The target is a GntR family transcriptional regulator from Jiangella.

Target sequence: MEEEPPSPIEGPGYRWENLADLLAGQIEAGQIPPDAKLPSLRELSETYDVSLNTAKAAVKDLRERGLVVTWHGGGSYAIGPRTKERRDRRLQRPSEDPGDAAPGA

Starting nanobody, numbered sequentially along the chain: DVQLVESGGGLVQPGGSLRLSCAASESISSFRSMAWYRQGPGEQRELVAVIFINGIIVYADSVKGRFTISRDNAKNMVYLLMSNLRPEDTAVYYCNRFRRGPWGQGTQVTVSS

The two are predicted to dock like this:
């Protein structure tokens, strides 16, 4: 007999957006600490009762926001000092890209 | 651009309470999230709490159990009830949508004996 609480991603908006927002909140609040490994796509799918594609879209959104780094063939990690260094080494062919030169600050 | 005005800060003794308010210039009912952030002296701005459109709330571990975020869509208000305040909570507090925003002036909270 199941007694299952409502999924925290229910409600207004697409499920992938709600999952992304939840995970982003957990990362920025420190519940998922800097450099910590996020649950795998399978774990996210099982925990939140979403398809693997939904979990994938949520994690992709987190990467695009700069909150998560995903390693080739591996897991995704919350951005932190160690993951920033590894990400920067992987991008170590900066052609003096001025992309960072136009921050709105 | 929505205008967000923080208020309710002040000087309080350790163990005290404050209620911060955030007034929005337009309806917040369709915003996917509203959040409180804070920035202490010489520190980076950090998330304190976020409330999402689906009602989910996430707190920073450092404030969990002491702070409560809420929103009143009818009044276009977001609140942060702070209890059992500590010197470490001293900061300028800002409200905004979770992902980004322009930042307002914030409201200073100082917890000092």
């Amino acid at each position: 007999m199941e007694e299952e609480p409502p999924s925290p991603i229910e409600g207004p908006g697409y499920r992938w957006e709600n999952l992304a927002d939840l995970l982003a909140g957990q990362i920025e609040a420190g519940q998922i600490p800097p450099d910590a490994k996020l649950p795998s796509l399978r774990e996210l799918s099982e925990t939140y009762d979403v398809s693997l594609n939904t979990a994938k879209a949520a994690v992709k959104d987190l990467r695009e926001r700069g909150l998560v780094v995903t390693w080739h063939g591996g897991g995704s990690y919350a951005i932190g000092p160690r993951t920033k260094e590894r990400r920067d080494r992987r991008l170590q062919r900066p052609s003096e890209d001025p992309g960072d030169a136009a921050p709105g600050a | 651009d929505v205008q967000l005005v923080e208020s309710g800060g002040g000087l309080v003794q350790p163990g005290g309470s404050l209620r911060l308010s955030c007034a929005a210039s337009e309806s917040i009912s369709s915003f996917r999230s509203m959040a409180w952030y804070r920035q202490g002296p010489g520190e980076q701005r950090e998330l304190v709490a976020v409330i999402f459109i689906n009602g989910i709330i996430v707190y920073a571990d450092s404030v969990k159990g002491r702070f409560t975020i809420s929103r009143d869509n009818a009044k276009n208000m977001v609140y942060l009830l702070m209890s059992n305040l500590r010197p470490e909570d001293t900061a300028v507090y800002y409200c905004n949508r979770f992902r980004r925003g322009p930042w307002g002036q914030g409201t200073q909270v100082t917890v000092s004996s």

Nothing here is measured; every structure and outcome is a computed prediction.

## Variant 1

Q: Is complex formation favoured or disfavoured by the binder edits F52Y+I56K+F98Y?

A: Disfavoured, the prediction says, so the starting design remains the template, the best design so far. Its Phe52 and Phe98 lie against a target helix around Gly25, and its Ile56 meets target Pro8. Hydroxyls and a charge may suit this packing poorly, but the variant has no reliable pose to inspect.

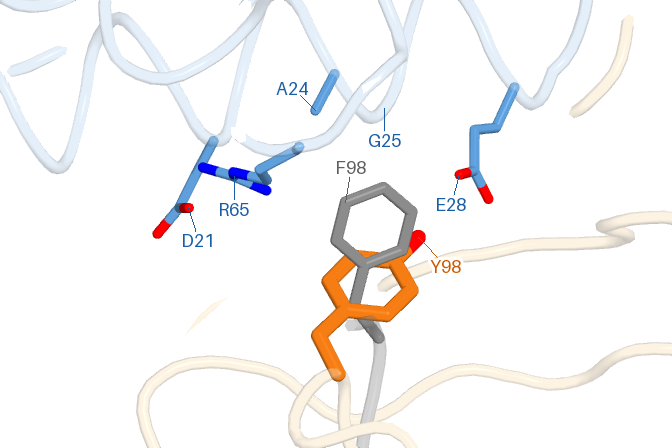
F98Y overlaid on the template's pose, with the old side chain gray, the new one orange, and target residues including Ala24, Gly25 and Glu28 blue. In every panel, a dashed line is a polar contact in that particular model; the text goes by what most predictions agree on, which may be fewer bonds.

## Variant 2

Q: Does F52D+N54G+Y59F reduce binding to the target?

A: Yes, predicted binding falls. Template Asn54 hydrogen-bonds to the target backbone at Pro8 and Glu10, and glycine leaves no side chain there. Binder Asp52 might also repel target Asp21, though the variant's placement is uncertain.

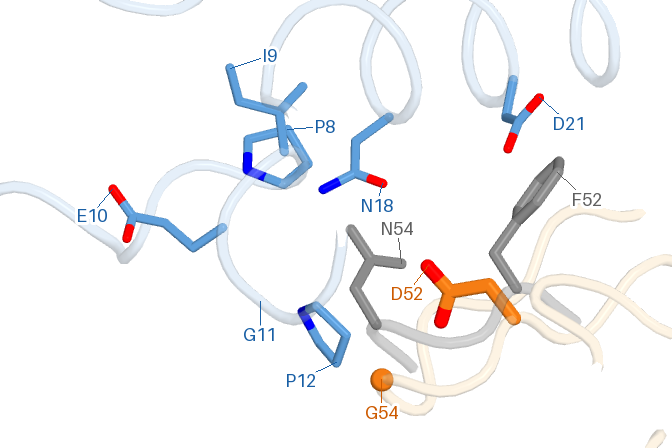
N54G+F52D overlaid on the template's pose, near target Pro8, Glu10 and Asp21.

## Variant 3

Q: Would V58Q+F98K make the binder better?

A: Probably not; it looks worse, and no clear pose emerges. Template Val58 and Phe98 both cover target Gly25. Glycine leaves a flat patch on a helix, which long polar side chains may fit less well.

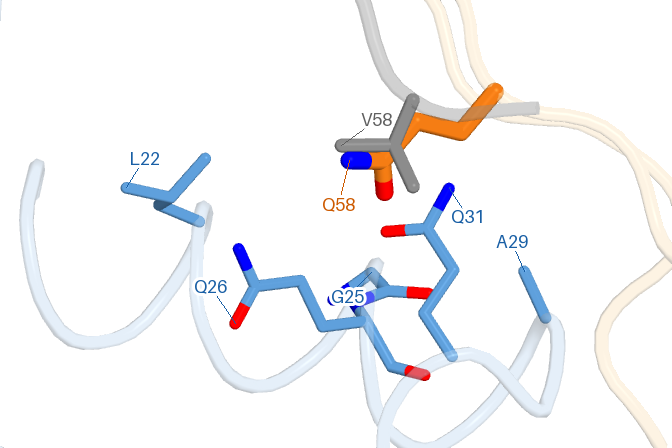
V58Q beside target Leu22, Gly25 and Gln26.

## Variant 4

Q: Does F52R+I56P favour or disfavour complex formation?

A: It is predicted to disfavour it. The binder gives up the ring that rests on target Asp21 and Gly25, and proline may distort its CDR2 loop near target Pro8. Without a dependable pose, neither cause is established.

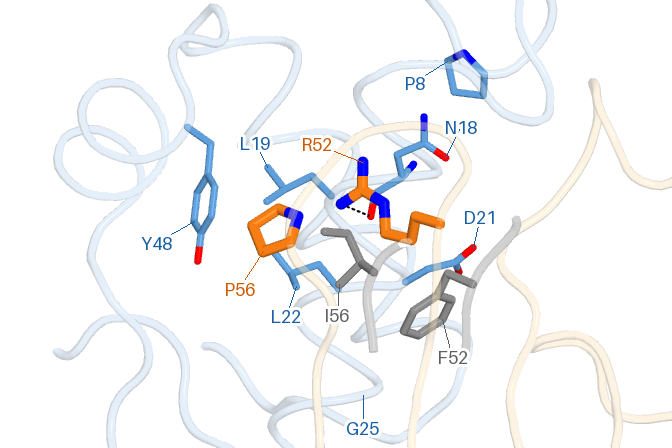
F52R+I56P beside target Pro8, Asp21 and Gly25.

## Variant 5

Q: Does Y59L+F98Y weaken binding?

A: Yes, modelled binding is weaker, with the pose unresolved. Template Tyr59 bonds to target Gln31 through its backbone, which leucine could also do. Suspicion therefore leans toward binder Tyr98, shared with variant 1, although that edit is not isolated.

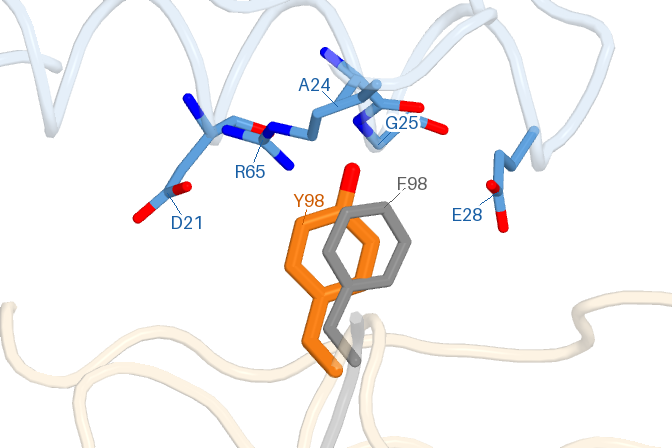
F98Y overlaid on the template's pose, near target Ala24, Gly25 and Glu28.

## Variant 6

Q: Would V50A+V58P improve the binder?

A: Probably not; the prediction is worse and gives no settled pose. Template Val58 sits against target Gly25, which binder Val50 only grazes. Alanine may leave a gap, and proline may disturb the binder's strand.

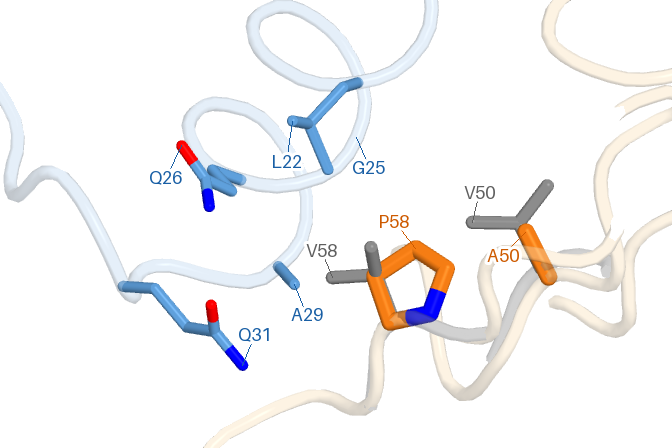
V58P+V50A overlaid on the template's pose, near target Gly25 and Gln26.

## Variant 7

Q: Is complex formation favoured or disfavoured by V58T+R99F?

A: Disfavoured, as computed. Template Arg99 lies against target Arg65, so phenylalanine removes a like-charge pairing. Any relief may be outweighed by losing arginine's reach or by bringing threonine's hydroxyl to target Gly25; the pose is too uncertain to tell.

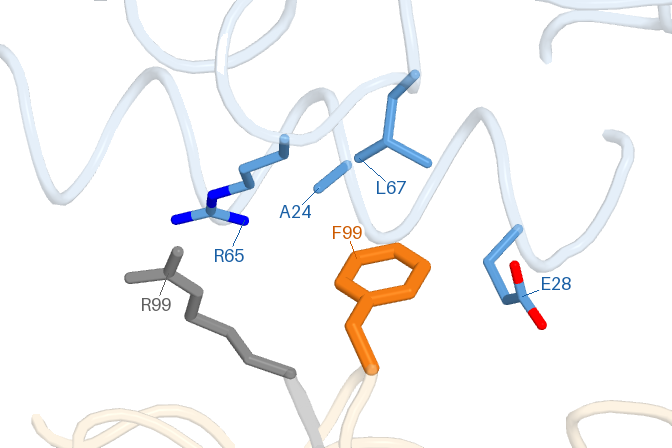
R99F beside target Glu28, Arg65 and Leu67.

## Variant 8

Q: Does I56V+Y59W reduce binding?

A: No, it greatly increases predicted binding, and this variant becomes the template. Binder Val56 still rests on target Pro8, and binder Trp59 keeps the backbone hydrogen bond to target Gln31, so these contacts do not explain the gain. Elsewhere, binder Arg99 now forms a salt bridge with target Glu28, which may contribute.

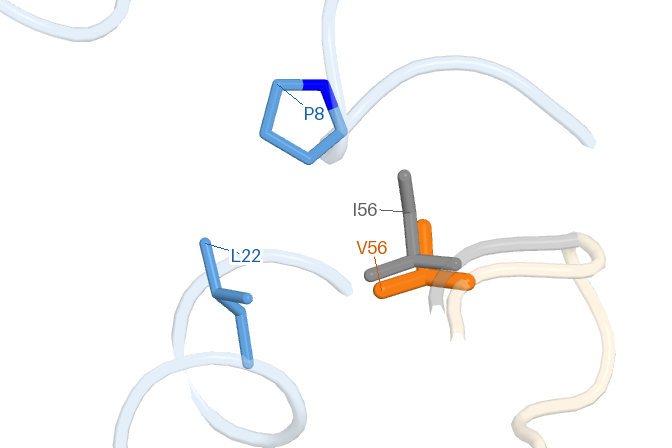
I56V beside target Pro8 and Leu22.

## Variant 9

Q: Would R32H+F98L make the binder better?

A: Probably not; it looks worse. Template Arg32 forms salt bridges with target Glu17 and Asp21 and a hydrogen bond with Asn18, whereas the shorter, mostly neutral histidine only brushes Glu17. Binder Leu98 keeps target Ala24 but trades Gly25 and Glu28 for Asp21 and Arg65. New hydrogen bonds from binder Ser33 and Tyr37 apparently cannot compensate, and binder Val58 and Trp59 lose contacts too.

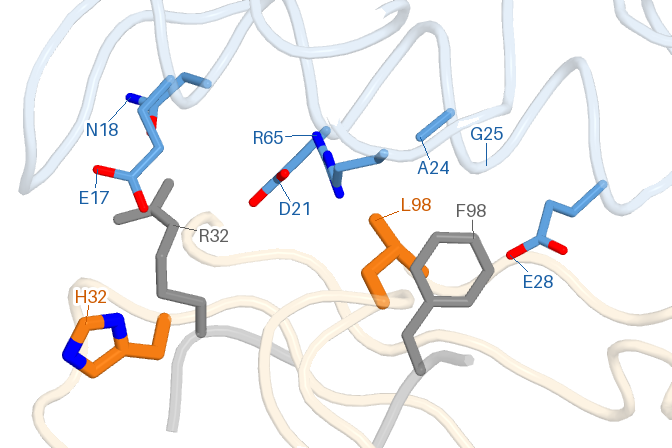
F98L+R32H beside target Glu17, Asp21 and Ala24.

## Variant 10

Q: Does I53R+N54Q favour or disfavour complex formation?

A: It disfavours it in the prediction. Binder Arg53 replaces a faint touch on target Pro12 with a salt bridge to Glu17. However, binder Gln54 loses asparagine's hydrogen bonds to the target loop and only skims the surface, while binder Val56 leaves target Pro8. These losses plausibly outweigh the gains.

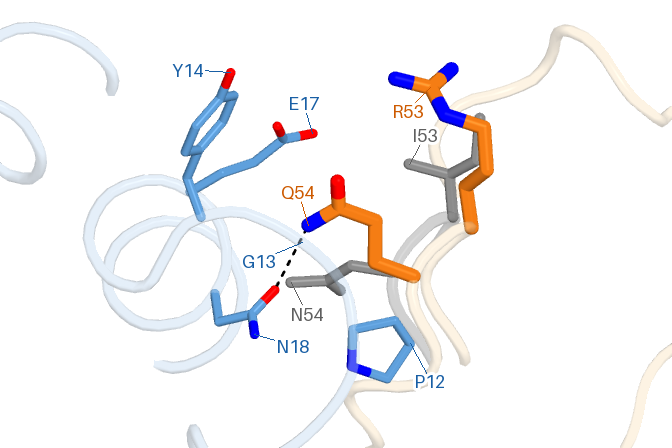
N54Q+I53R near target Pro12, Gly13 and Glu17, with the old binder overlaid on the new pose.

## Variant 11

Q: Does V50F+N54T+R99L reduce binding?

A: Yes, predicted binding drops sharply, leaving no trustworthy pose. Binder Leu99 cannot keep the salt bridge to target Glu28. Binder Thr54 may also miss the loop's hydrogen bonds, and the bulk of Phe50 may crowd target Gly25.

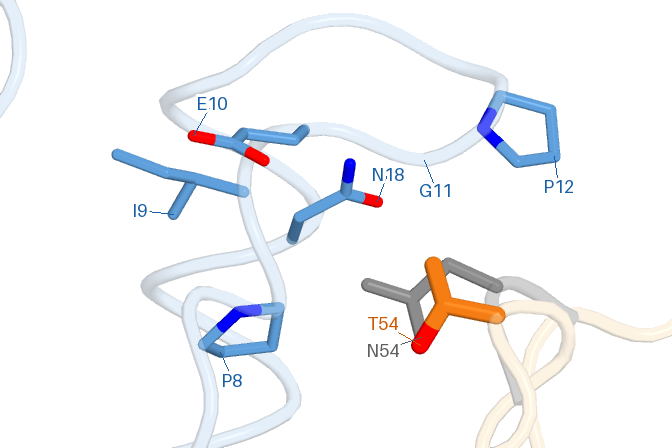
N54T beside target Pro8, Glu10 and Gly11.

## Variant 12

Q: Would R32A+V50E+V56I improve the binder?

A: Probably not; it looks far worse and cannot be placed reliably. Alanine removes the salt bridges to target Glu17 and Asp21, while glutamate brings negative charge toward an already acidic helix. Restoring binder Ile56 also undoes part of variant 8, so any of these edits could contribute.

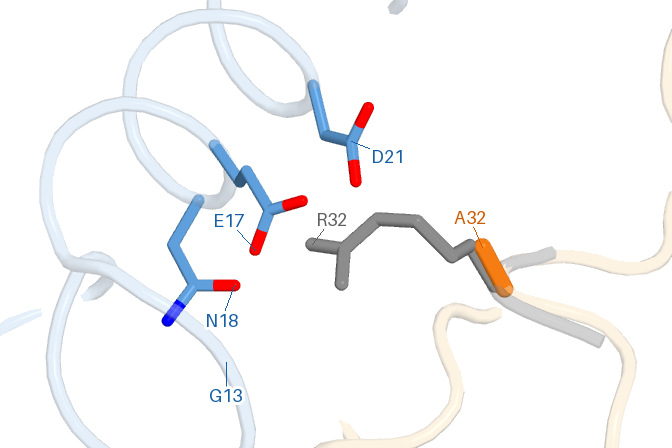
R32A overlaid on the template's pose, near target Glu17, Asn18 and Asp21.

## Variant 13

Q: Is complex formation favoured or disfavoured by I53R+N54F+F98S?

A: Favoured, by prediction, and all three edits enter the template. The pose shifts: binder Arg53 pairs with target Glu17, and binder Phe54 exchanges asparagine's hydrogen bonds for packing against target Pro12, Gly13 and Glu17. Binder Arg32 gains a salt bridge to target Asp61, while binder Ser98 makes no lasting contact where phenylalanine covered the helix.

Variant 10 also has both new salt bridges, so they seem insufficient alone. A flat ring suits a proline-glycine surface, and the small serine may permit the shift, but their effects cannot be separated.

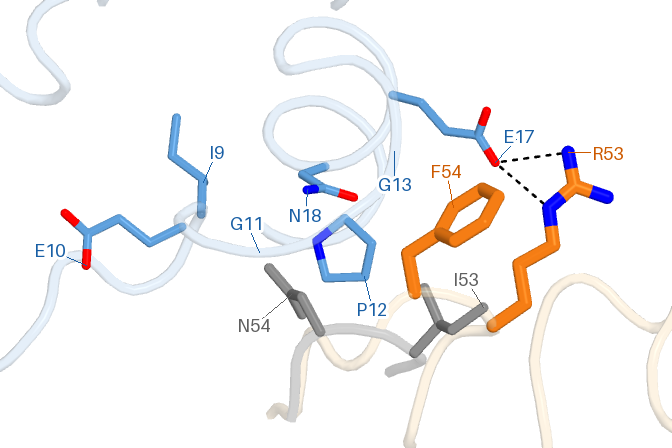
N54F+I53R beside target Pro12, Gly13 and Glu17.

## Variant 14

Q: Does R32Y+V58M weaken binding?

A: Yes, computed binding is much weaker, with no convincing pose. Tyrosine cannot replace arginine's salt bridges to target Glu17, Asp21 and Asp61. Methionine may also be too long where template Val58 nestles against target Leu22, Gly25 and Gln26.

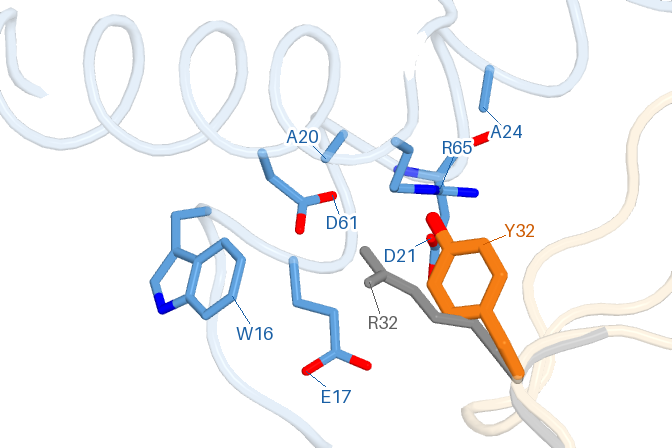
R32Y overlaid on the template's pose, near target Glu17, Asp21 and Asp61.

## Variant 15

Q: Would F52Y+V56A make the binder better?

A: Probably not; it looks much worse. Tyrosine adds a hydroxyl to the ring lying on target Asp21 and Gly25, and alanine trims the valine that now meets target Asn18 and Leu22. Crowding and lost packing are plausible, though the new pose is undetermined.

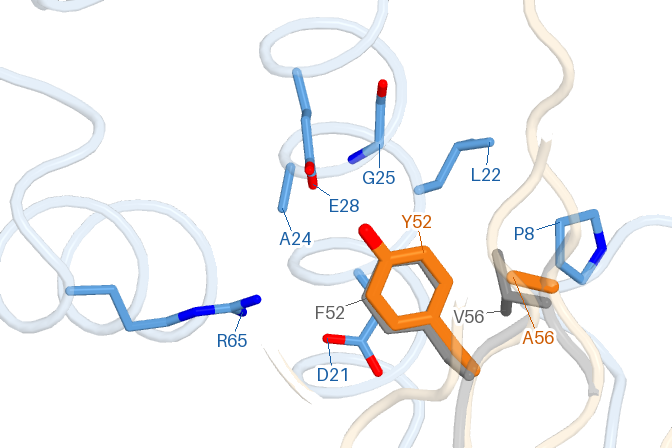
F52Y+V56A beside target Asp21, Leu22 and Gly25.

## Variant 16

Q: Does R32M+R53H favour or disfavour complex formation?

A: It is expected to disfavour it strongly, and no firm pose appears. Both template arginines pair with target Glu17. Methionine is neutral and histidine mostly so, suggesting that this patch needs positive charge as well as bulk.

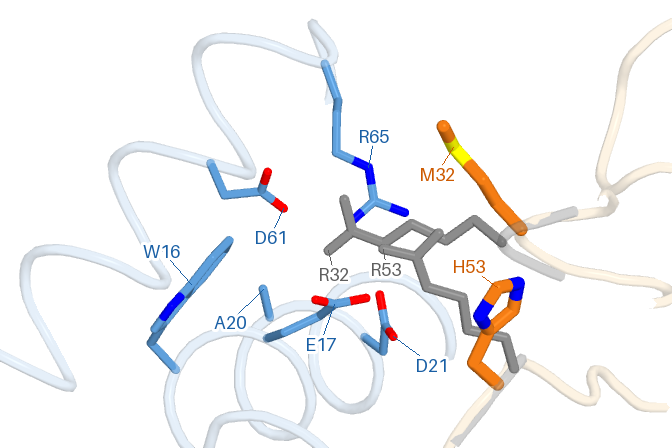
R32M+R53H overlaid on the template's pose, near target Glu17, Asp21 and Asp61.

## What the target wants

The best design is variant 13, carrying I53R+N54F+I56V+Y59W+F98S. It is predicted to be far better than the start, with moderate confidence in its interface.

Final sequence: DVQLVESGGGLVQPGGSLRLSCAASESISSFRSMAWYRQGPGEQRELVAVIFRFGVIVWADSVKGRFTISRDNAKNMVYLLMSNLRPEDTAVYYCNRSRRGPWGQGTQVTVSS

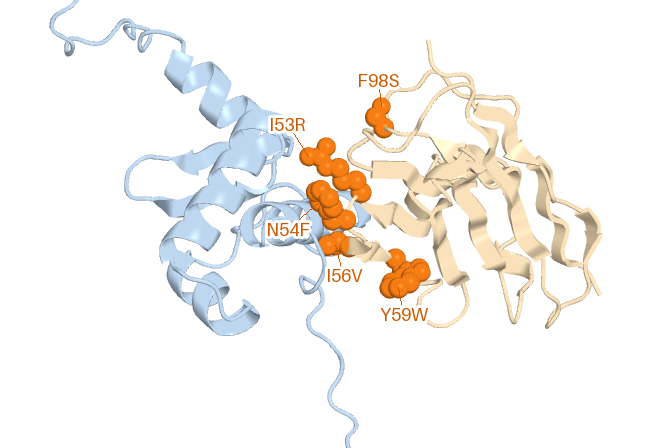
The final complex, with the target pale blue, the binder pale orange and the changed side chains as orange spheres.

The predictions favour positive charge facing the target's acids: binder Arg32 against target Glu17, Asp21 and Asp61, binder Arg53 against target Glu17, and binder Arg99 against target Glu28.

They also favour nonpolar packing. Binder Phe52 and Phe54 cover the target's flat patches at Gly25 and Pro12–Gly13, while binder Leu47 and the compact Val56 and Val58 line the helix. Binder Trp59 holds target Gln31 through its backbone, and the binder's framework Tyr37 and Asp61 add hydrogen bonds to target Glu28 and Gln31, respectively. Binder position 98 needs no ring in the final pose.

The changes to avoid appear to be removing the binder's Arg32 or Arg99, replacing its Phe52 with tyrosine or a charged residue, and making its Val58 longer, polar or a proline. Every variant combines edits, so each of these preferences remains an inference.